# Side-chain swaps in a minibinder against a Nocardia NERD domain-containing protein

The surface that the binder covers is made up of strand and loop residues, neighbouring helices and the tail of the target chain. It presents mostly small or nonpolar side chains, along with exposed backbone and a glutamate. The target is a NERD domain-containing protein from Nocardia, and the sequence used may represent one domain of it.

Target sequence: MVPQRRPHGHPRWTAINDSAFPHERSGLARIRRALPDVDPWKAWSNFSFATAHGVMYEVDLLITAPNGLYMIELKSWRGDIEVHGGTWVQTTDAGAVIEHADPLQLTTHKSSALARLLRAVGEDVYIRALVCLTNDSVRVVVPAPDRRYVVSVEELMNRLARPTHDARIRMTADRVARVGESLESVGIVPATTHLGGDW

The starting design, an 89-residue minibinder with three helices, is: SRALARKMNRSVTALEAFYEKRARAIRRAWREGRLDLAATLLELLRDAANGMARILEAPGFDRDPRVRYIYDRVLDIVEKVEELEREGR

Structure prediction before any mutation:
Amino acid sequence: MVPQRRPHGHPRWTAINDSAFPHERSGLARIRRALPDVDPWKAWSNFSFATAHGVMYEVDLLITAPNGLYMIELKSWRGDIEVHGGTWVQTTDAGAVIEHADPLQLTTHKSSALARLLRAVGEDVYIRALVCLTNDSVRVVVPAPDRRYVVSVEELMNRLARPTHDARIRMTADRVARVGESLESVGIVPATTHLGGDW
Amino acid sequence: SRALARKMNRSVTALEAFYEKRARAIRRAWREGRLDLAATLLELLRDAANGMARILEAPGFDRDPRVRYIYDRVLDIVEKVEELEREGR
């Protein structure tokens, strides 16, 4: 068995797999360094889960924070991001135009699917979807309803740290423990891993 | 297309890992006498495996040899789930 490498370990962070992409690893490392080492903060990164319809979703990051449970899609895009007709359009620094499927909509679907599975195993929790743009130079124009769910790394940590008085969404240490147990019952597995062969 | 086959291969590889982890959780729930939980986990596992099989049975998938191999792997998982169900009786 190969010994586990821990160059950037955090006692409240469970890396189910490593990210294959250097820029994503850098963004994850920034968030990991900012993660408080105290309840209710815990994180799980780079995992997959199976839905009842045979769809396998890959998740970059899931965090329990004082004001809720968050599923966070990381994008290391540079340049300018604008939304046109539900498509996210990136104009790179070199002037190339790249069209992306709406990452917030996809993450919202994934978060709803995971919440449904957690509920089936006894944990009724709402999962908030966010898109975190990890490159500080990116310029973003997203319509007002969705813009509040698109954050930089700094905005992400500030958002998650806000206290809440709403007992329905407040994460206690007991609730965090139940979320962790429920994720094990759901059977989260490594995302994008050395498990897959070239097929 | 090749891109679709690669995506389906990654999904089936994840399903294989998912089966292993879910089967352990089901057996643990049986040992602990948590029969309602075990039944829920088994139902979810069966639905995921059967769901992926249905996706790969869609028109057009069965003509690609790469997809056929992937489908056979999913059918192996479906059979393992049926065996797991019999184990619990």

All structures and binding outcomes described here are computed rather than measured. Each trial applies one or more swaps to the current lead, the best design up to that point. Swaps always refer to binder residues.

1. The first trial combines K21R and R22D in helix 1. Binder K21 forms a salt bridge with target E184, rests against G187 and V189, and hydrogen-bonds to the I188 backbone, while binder R22 bonds to the backbone of target S185 and V186. Adding these swaps is predicted to make binding far weaker, and they are dropped. No reliable pose emerges. Aspartate cannot donate hydrogen bonds as arginine does, which may explain the loss, but the two swaps are not separated.

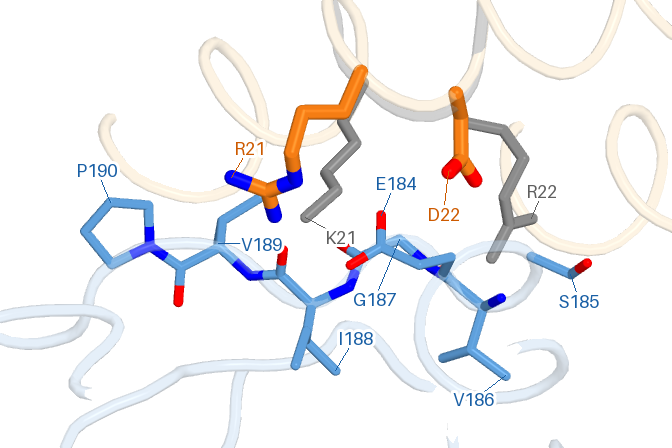
K21R and R22D laid onto the earlier pose, with old side chains in gray, new ones in orange and target E184 to P190 in blue. Each close-up shows one of several predicted models, with close polar atoms joined by dashes; the discussion ignores those that don't recur across predictions.

2. L41N changes a helix 2 leucine that lies against target S185. Carrying it, the binder is expected to bind far worse than the current lead, so leucine stays. The complex cannot be modelled with confidence; a polar amide probably suits this contact poorly.

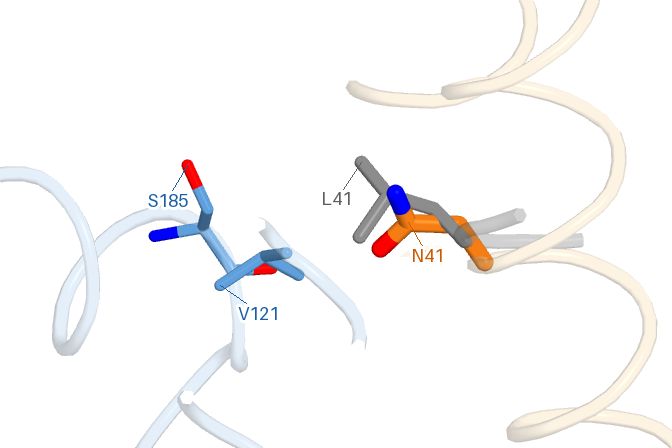
L41N beside target V121 and S185.

3. L41Y replaces the same leucine, next to target S185, with an aromatic residue. Against the current lead, predicted binding is far weaker, and the swap is rejected. The binder's placement is uncertain, but the ring may be too large for the space.

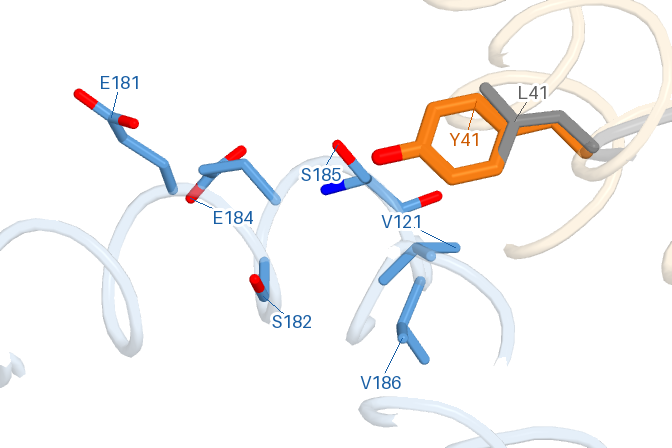
L41Y laid onto the earlier pose, near target V121, E184, S185 and V186.

4. L41W is paired with N9M. Binder L41 meets target S185, while binder N9, in helix 1, hydrogen-bonds to the backbone of target G197 and touches W199. The variant is dropped, with far worse predicted binding and no dependable pose. Neither swap is isolated, although the result fits a preference at position 41 for a nonpolar side chain of moderate size.

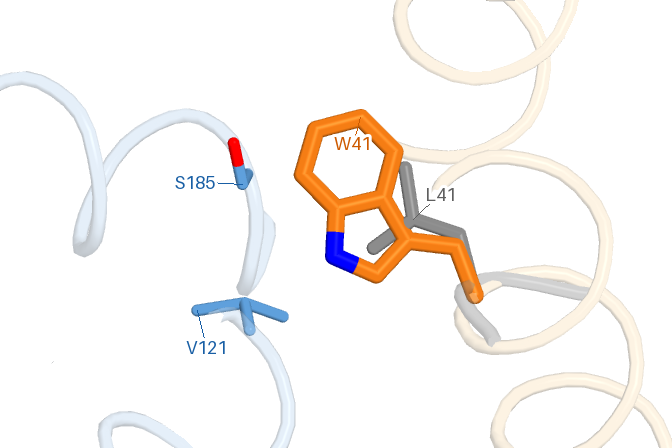
L41W laid onto the earlier pose, with target V121 and S185.

5. D47F and M52H alter helix 2, where the old residues touch target A52 and G54, respectively. Adding them should, by prediction, make binding far weaker, and neither is kept. The new contacts cannot be assigned reliably. Added bulk at position 47 or the loss of a flexible nonpolar chain at 52 could be responsible.

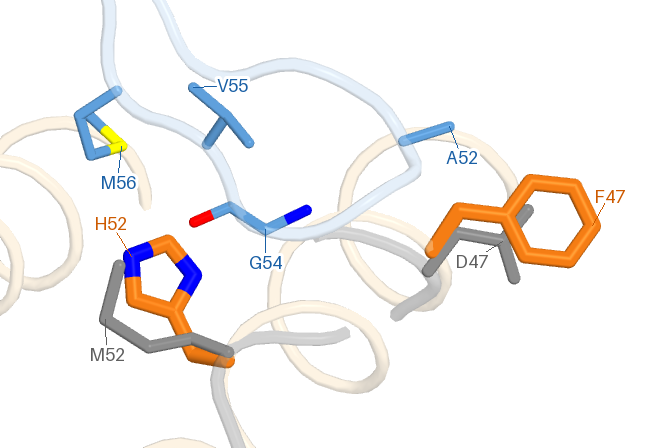
D47F and M52H laid onto the earlier pose, with target A52, G54, V55 and M56.

6. N9E puts an acid in place of the asparagine that contacts target G197 and W199. With it, the binder is expected to bind much like the current lead, which stands. The glutamate finds no stable partner, and binder T40 loses target A120, suggesting that these contacts contribute little.

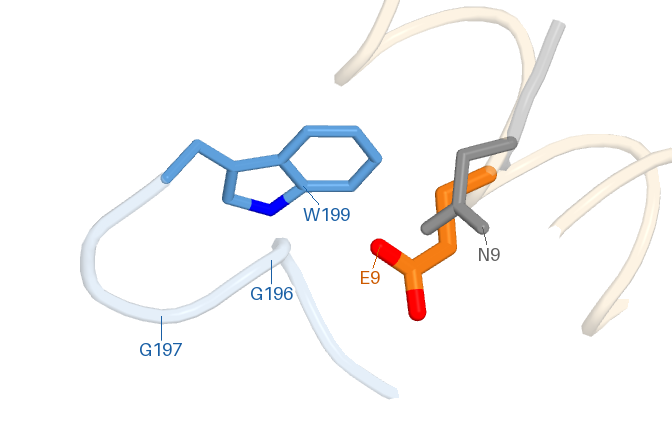
N9E near target G196, G197 and W199.

7. A25T in helix 1 and E79A in helix 3 change residues with no steady target contact. Relative to the current lead, predicted binding is stronger, and both are carried forward. Binder T25 only grazes target E184, and A79 still has no partner, so the contacts do not explain the gain.

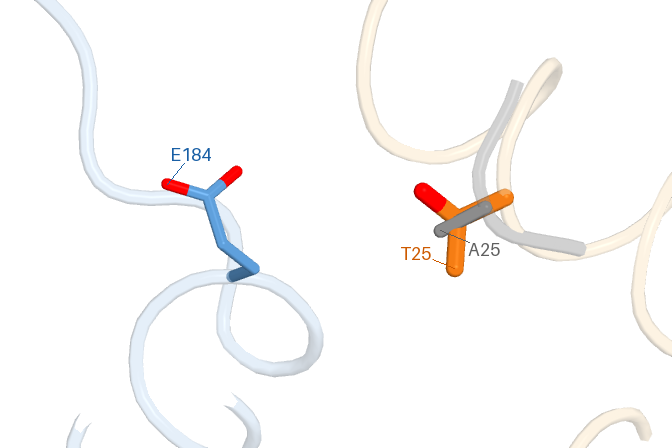
A25T beside target E184.

8. R66I replaces a loop arginine that leans on target W199. The variant brings no clear gain or loss in predicted binding and is set aside. The isoleucine makes no lasting contact, and binder A5 and N9 also leave target W199, while binder S11 gains target M56. Packing around this tryptophan appears largely dispensable.

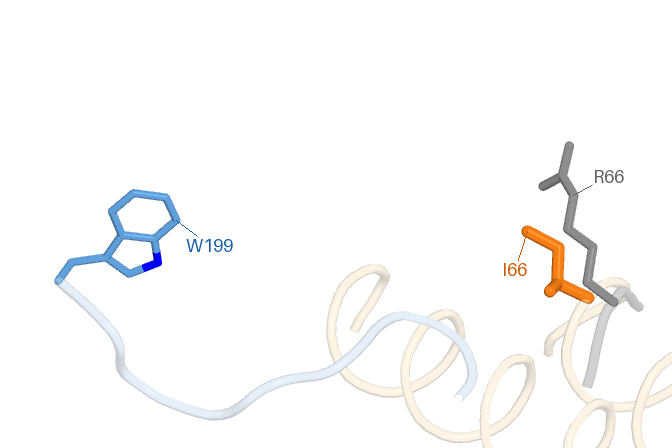
R66I with target W199.

9. S11D and T13I change helix 1 residues that, in the current lead, only brush target M56 and L195, respectively. Adding the pair is predicted to make binding far tighter, and it enters the lead. Binder D11 now packs against target M56, and I13 against target L195. Binder R2 gains a hydrogen bond to the target W199 backbone, and binder M52 moves from target G54 to M56, while binder A5 and L15 lose their contacts. Closer packing along helix 1 is a plausible cause, though neither swap can be credited alone.

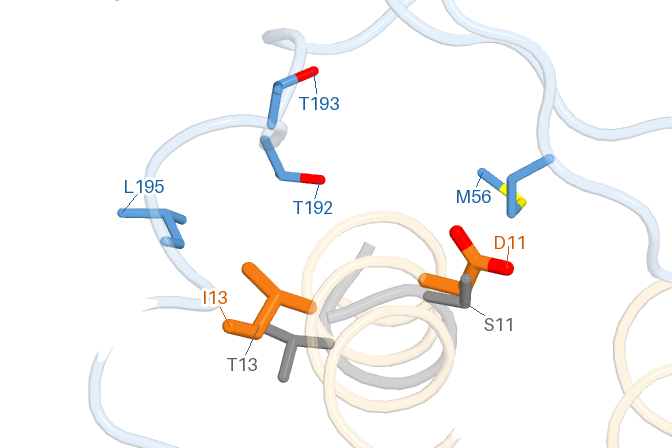
S11D and T13I with target M56, T192, T193 and L195.

10. R10V removes a helix 1 arginine that lies along target T192 and T193 and makes a backbone hydrogen bond to T192. Carrying valine, the binder is modelled as binding worse than the current lead, so arginine stays. The pose shifts, leaving V10 just within reach of target W199. Binder L15 and F18 gain contacts, but R2 loses its hydrogen bond, A17 its packing and K21 its salt bridge. The long arginine may help hold helix 1 in position.

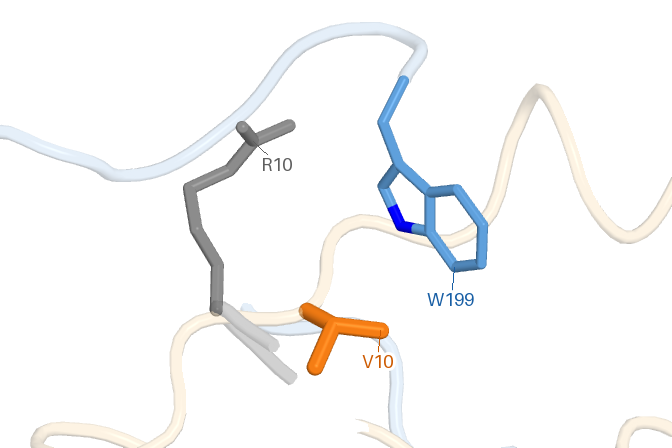
R10V near target W199, with the old binder laid onto the new pose.

11. F18V shrinks a helix 1 residue that sits against target A50 and G187. This variant is kept, as it is predicted to bind better. Binder V18 contacts target A50 and V189, and binder L15 regains target M56, although R22 and R66 give up hydrogen bonds to the backbone of target S185 and W199, respectively. A compact side chain probably lets the helix settle more comfortably.

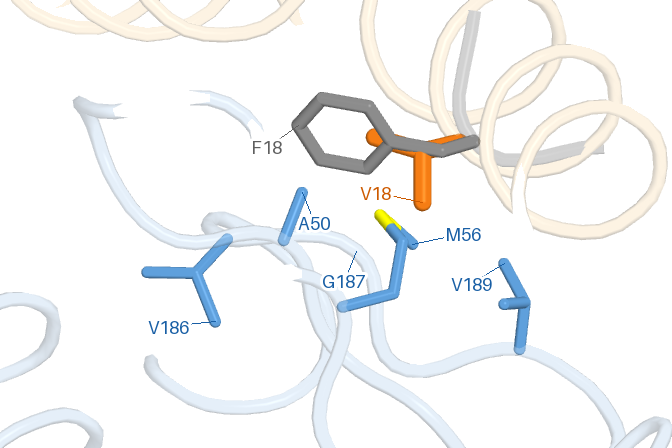
F18V among target A50, M56, G187 and V189.

12. V18M lengthens the side chain that now meets target A50 and V189. Compared with the current lead, computed binding is weaker, and valine is retained. Methionine touches target A50 and G187, as phenylalanine does, and binder L15 again loses target M56. The repeated pattern suggests that larger residues here prop the helix away from the target.

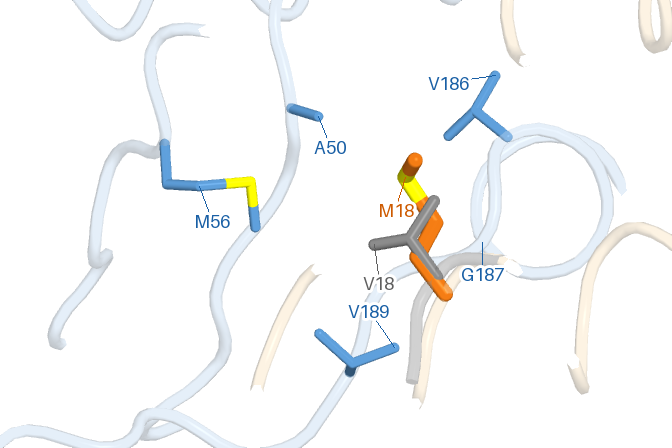
V18M among target A50, M56, G187 and V189.

13. M52Q substitutes a polar chain of similar length for the methionine resting on target M56. Adding it is expected to leave binding about the same, and the lead is unchanged. Binder Q52 skims target H53, G54 and M56, while binder K21 gains packing on target E184 and binder D47 loses target A52. Methionine therefore seems inessential here.

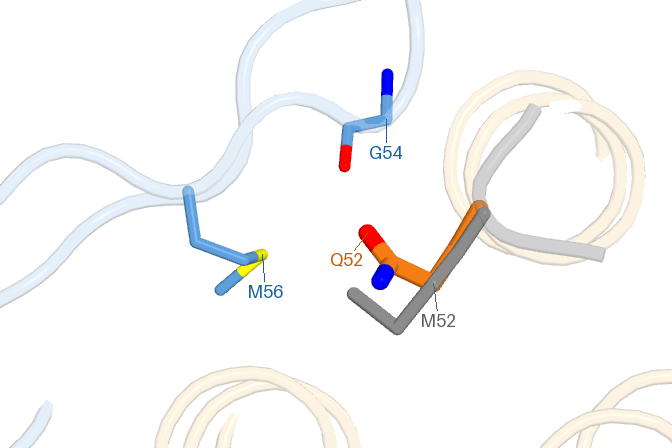
M52Q beside target G54 and M56.

14. P59L replaces a helix 2 proline that has no stable target contact. With leucine, the binder is predicted to bind better and becomes the current lead. L59 has no steady contact either, but binder L41 and I55 gain target V121 and G54, respectively, while binder D47 loses target A52. Since proline disrupts helical hydrogen bonding, the benefit may come indirectly from a more regular helix.

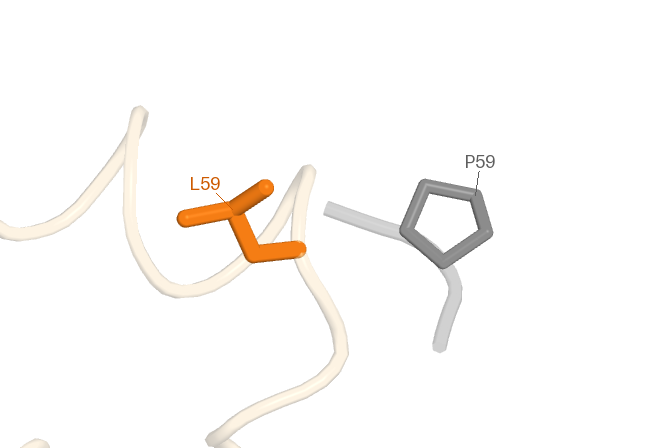
P59L, with the old binder laid onto the new pose and no target residue close enough to draw.

15. N9K and Y69S both concern target W199, which binder N9 packs against and Y69, in helix 3, touches lightly. The variant shows no real change in predicted binding and is not adopted. Lysine preserves the packing, whereas serine has no steady contact, again suggesting a tolerant region.

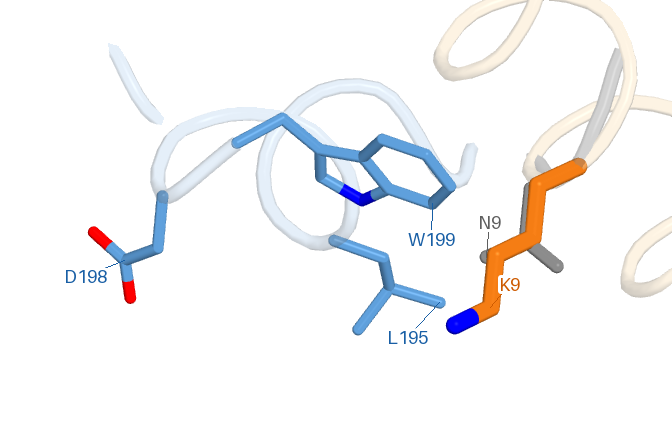
N9K with target L195, D198 and W199.

16. N9E is combined with I13T, replacing residues that contact target W199 and L195, respectively. Against the current lead, predicted binding is about equivalent, and neither swap is kept. Both positions lose steady contact with the target. This hints that S11D matters more than T13I in trial 9, although the background differs and N9E is also present.

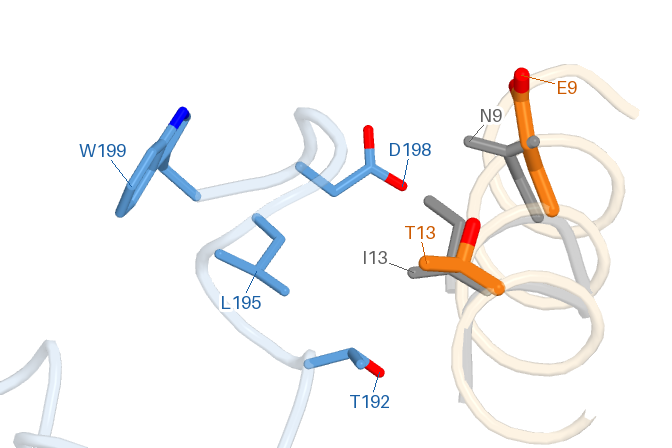
N9E and I13T with target T192, L195, D198 and W199.

The best design overall is that of trial 14, which carries S11D, T13I, F18V, A25T, P59L and E79A. It is predicted to bind far better than the starting design, with a confidently modelled interface.

Its sequence is: SRALARKMNRDVIALEAVYEKRARTIRRAWREGRLDLAATLLELLRDAANGMARILEALGFDRDPRVRYIYDRVLDIVAKVEELEREGR

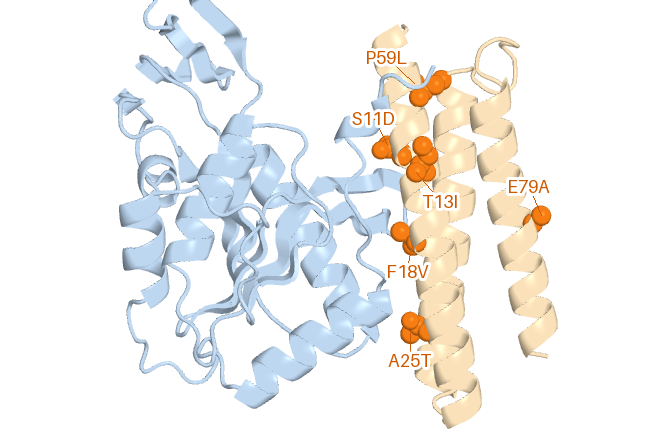
The final complex, with the target in pale blue, the binder in pale orange and side chains that differ from the start as orange spheres.

The predictions favor a binder whose helix 1 fits closely against target A50, M56 and the stretch from E184 to L195. Binder position 18 does best with a small nonpolar residue, valine outranking phenylalanine and methionine, and position 10 prefers arginine to valine. D11 and I13 are favored as a pair, although I13 appears replaceable. K21 and R22 supply long, basic hydrogen-bond donors for target E184 and the adjoining backbone, and are best kept together.

On helix 2, binder L37, L41 and L44 cover target V121 and L117; of these only position 41 is varied, and it favors leucine. Leucine is also preferred to proline at 59, and T25 with A79 helps for unclear reasons. Binder positions 9, 66 and 69, near target W199, appear to leave room for choice. The predictions argue against polar or aromatic residues at 41, bulk at 18, shortening R10, and the paired swaps K21R with R22D and D47F with M52H.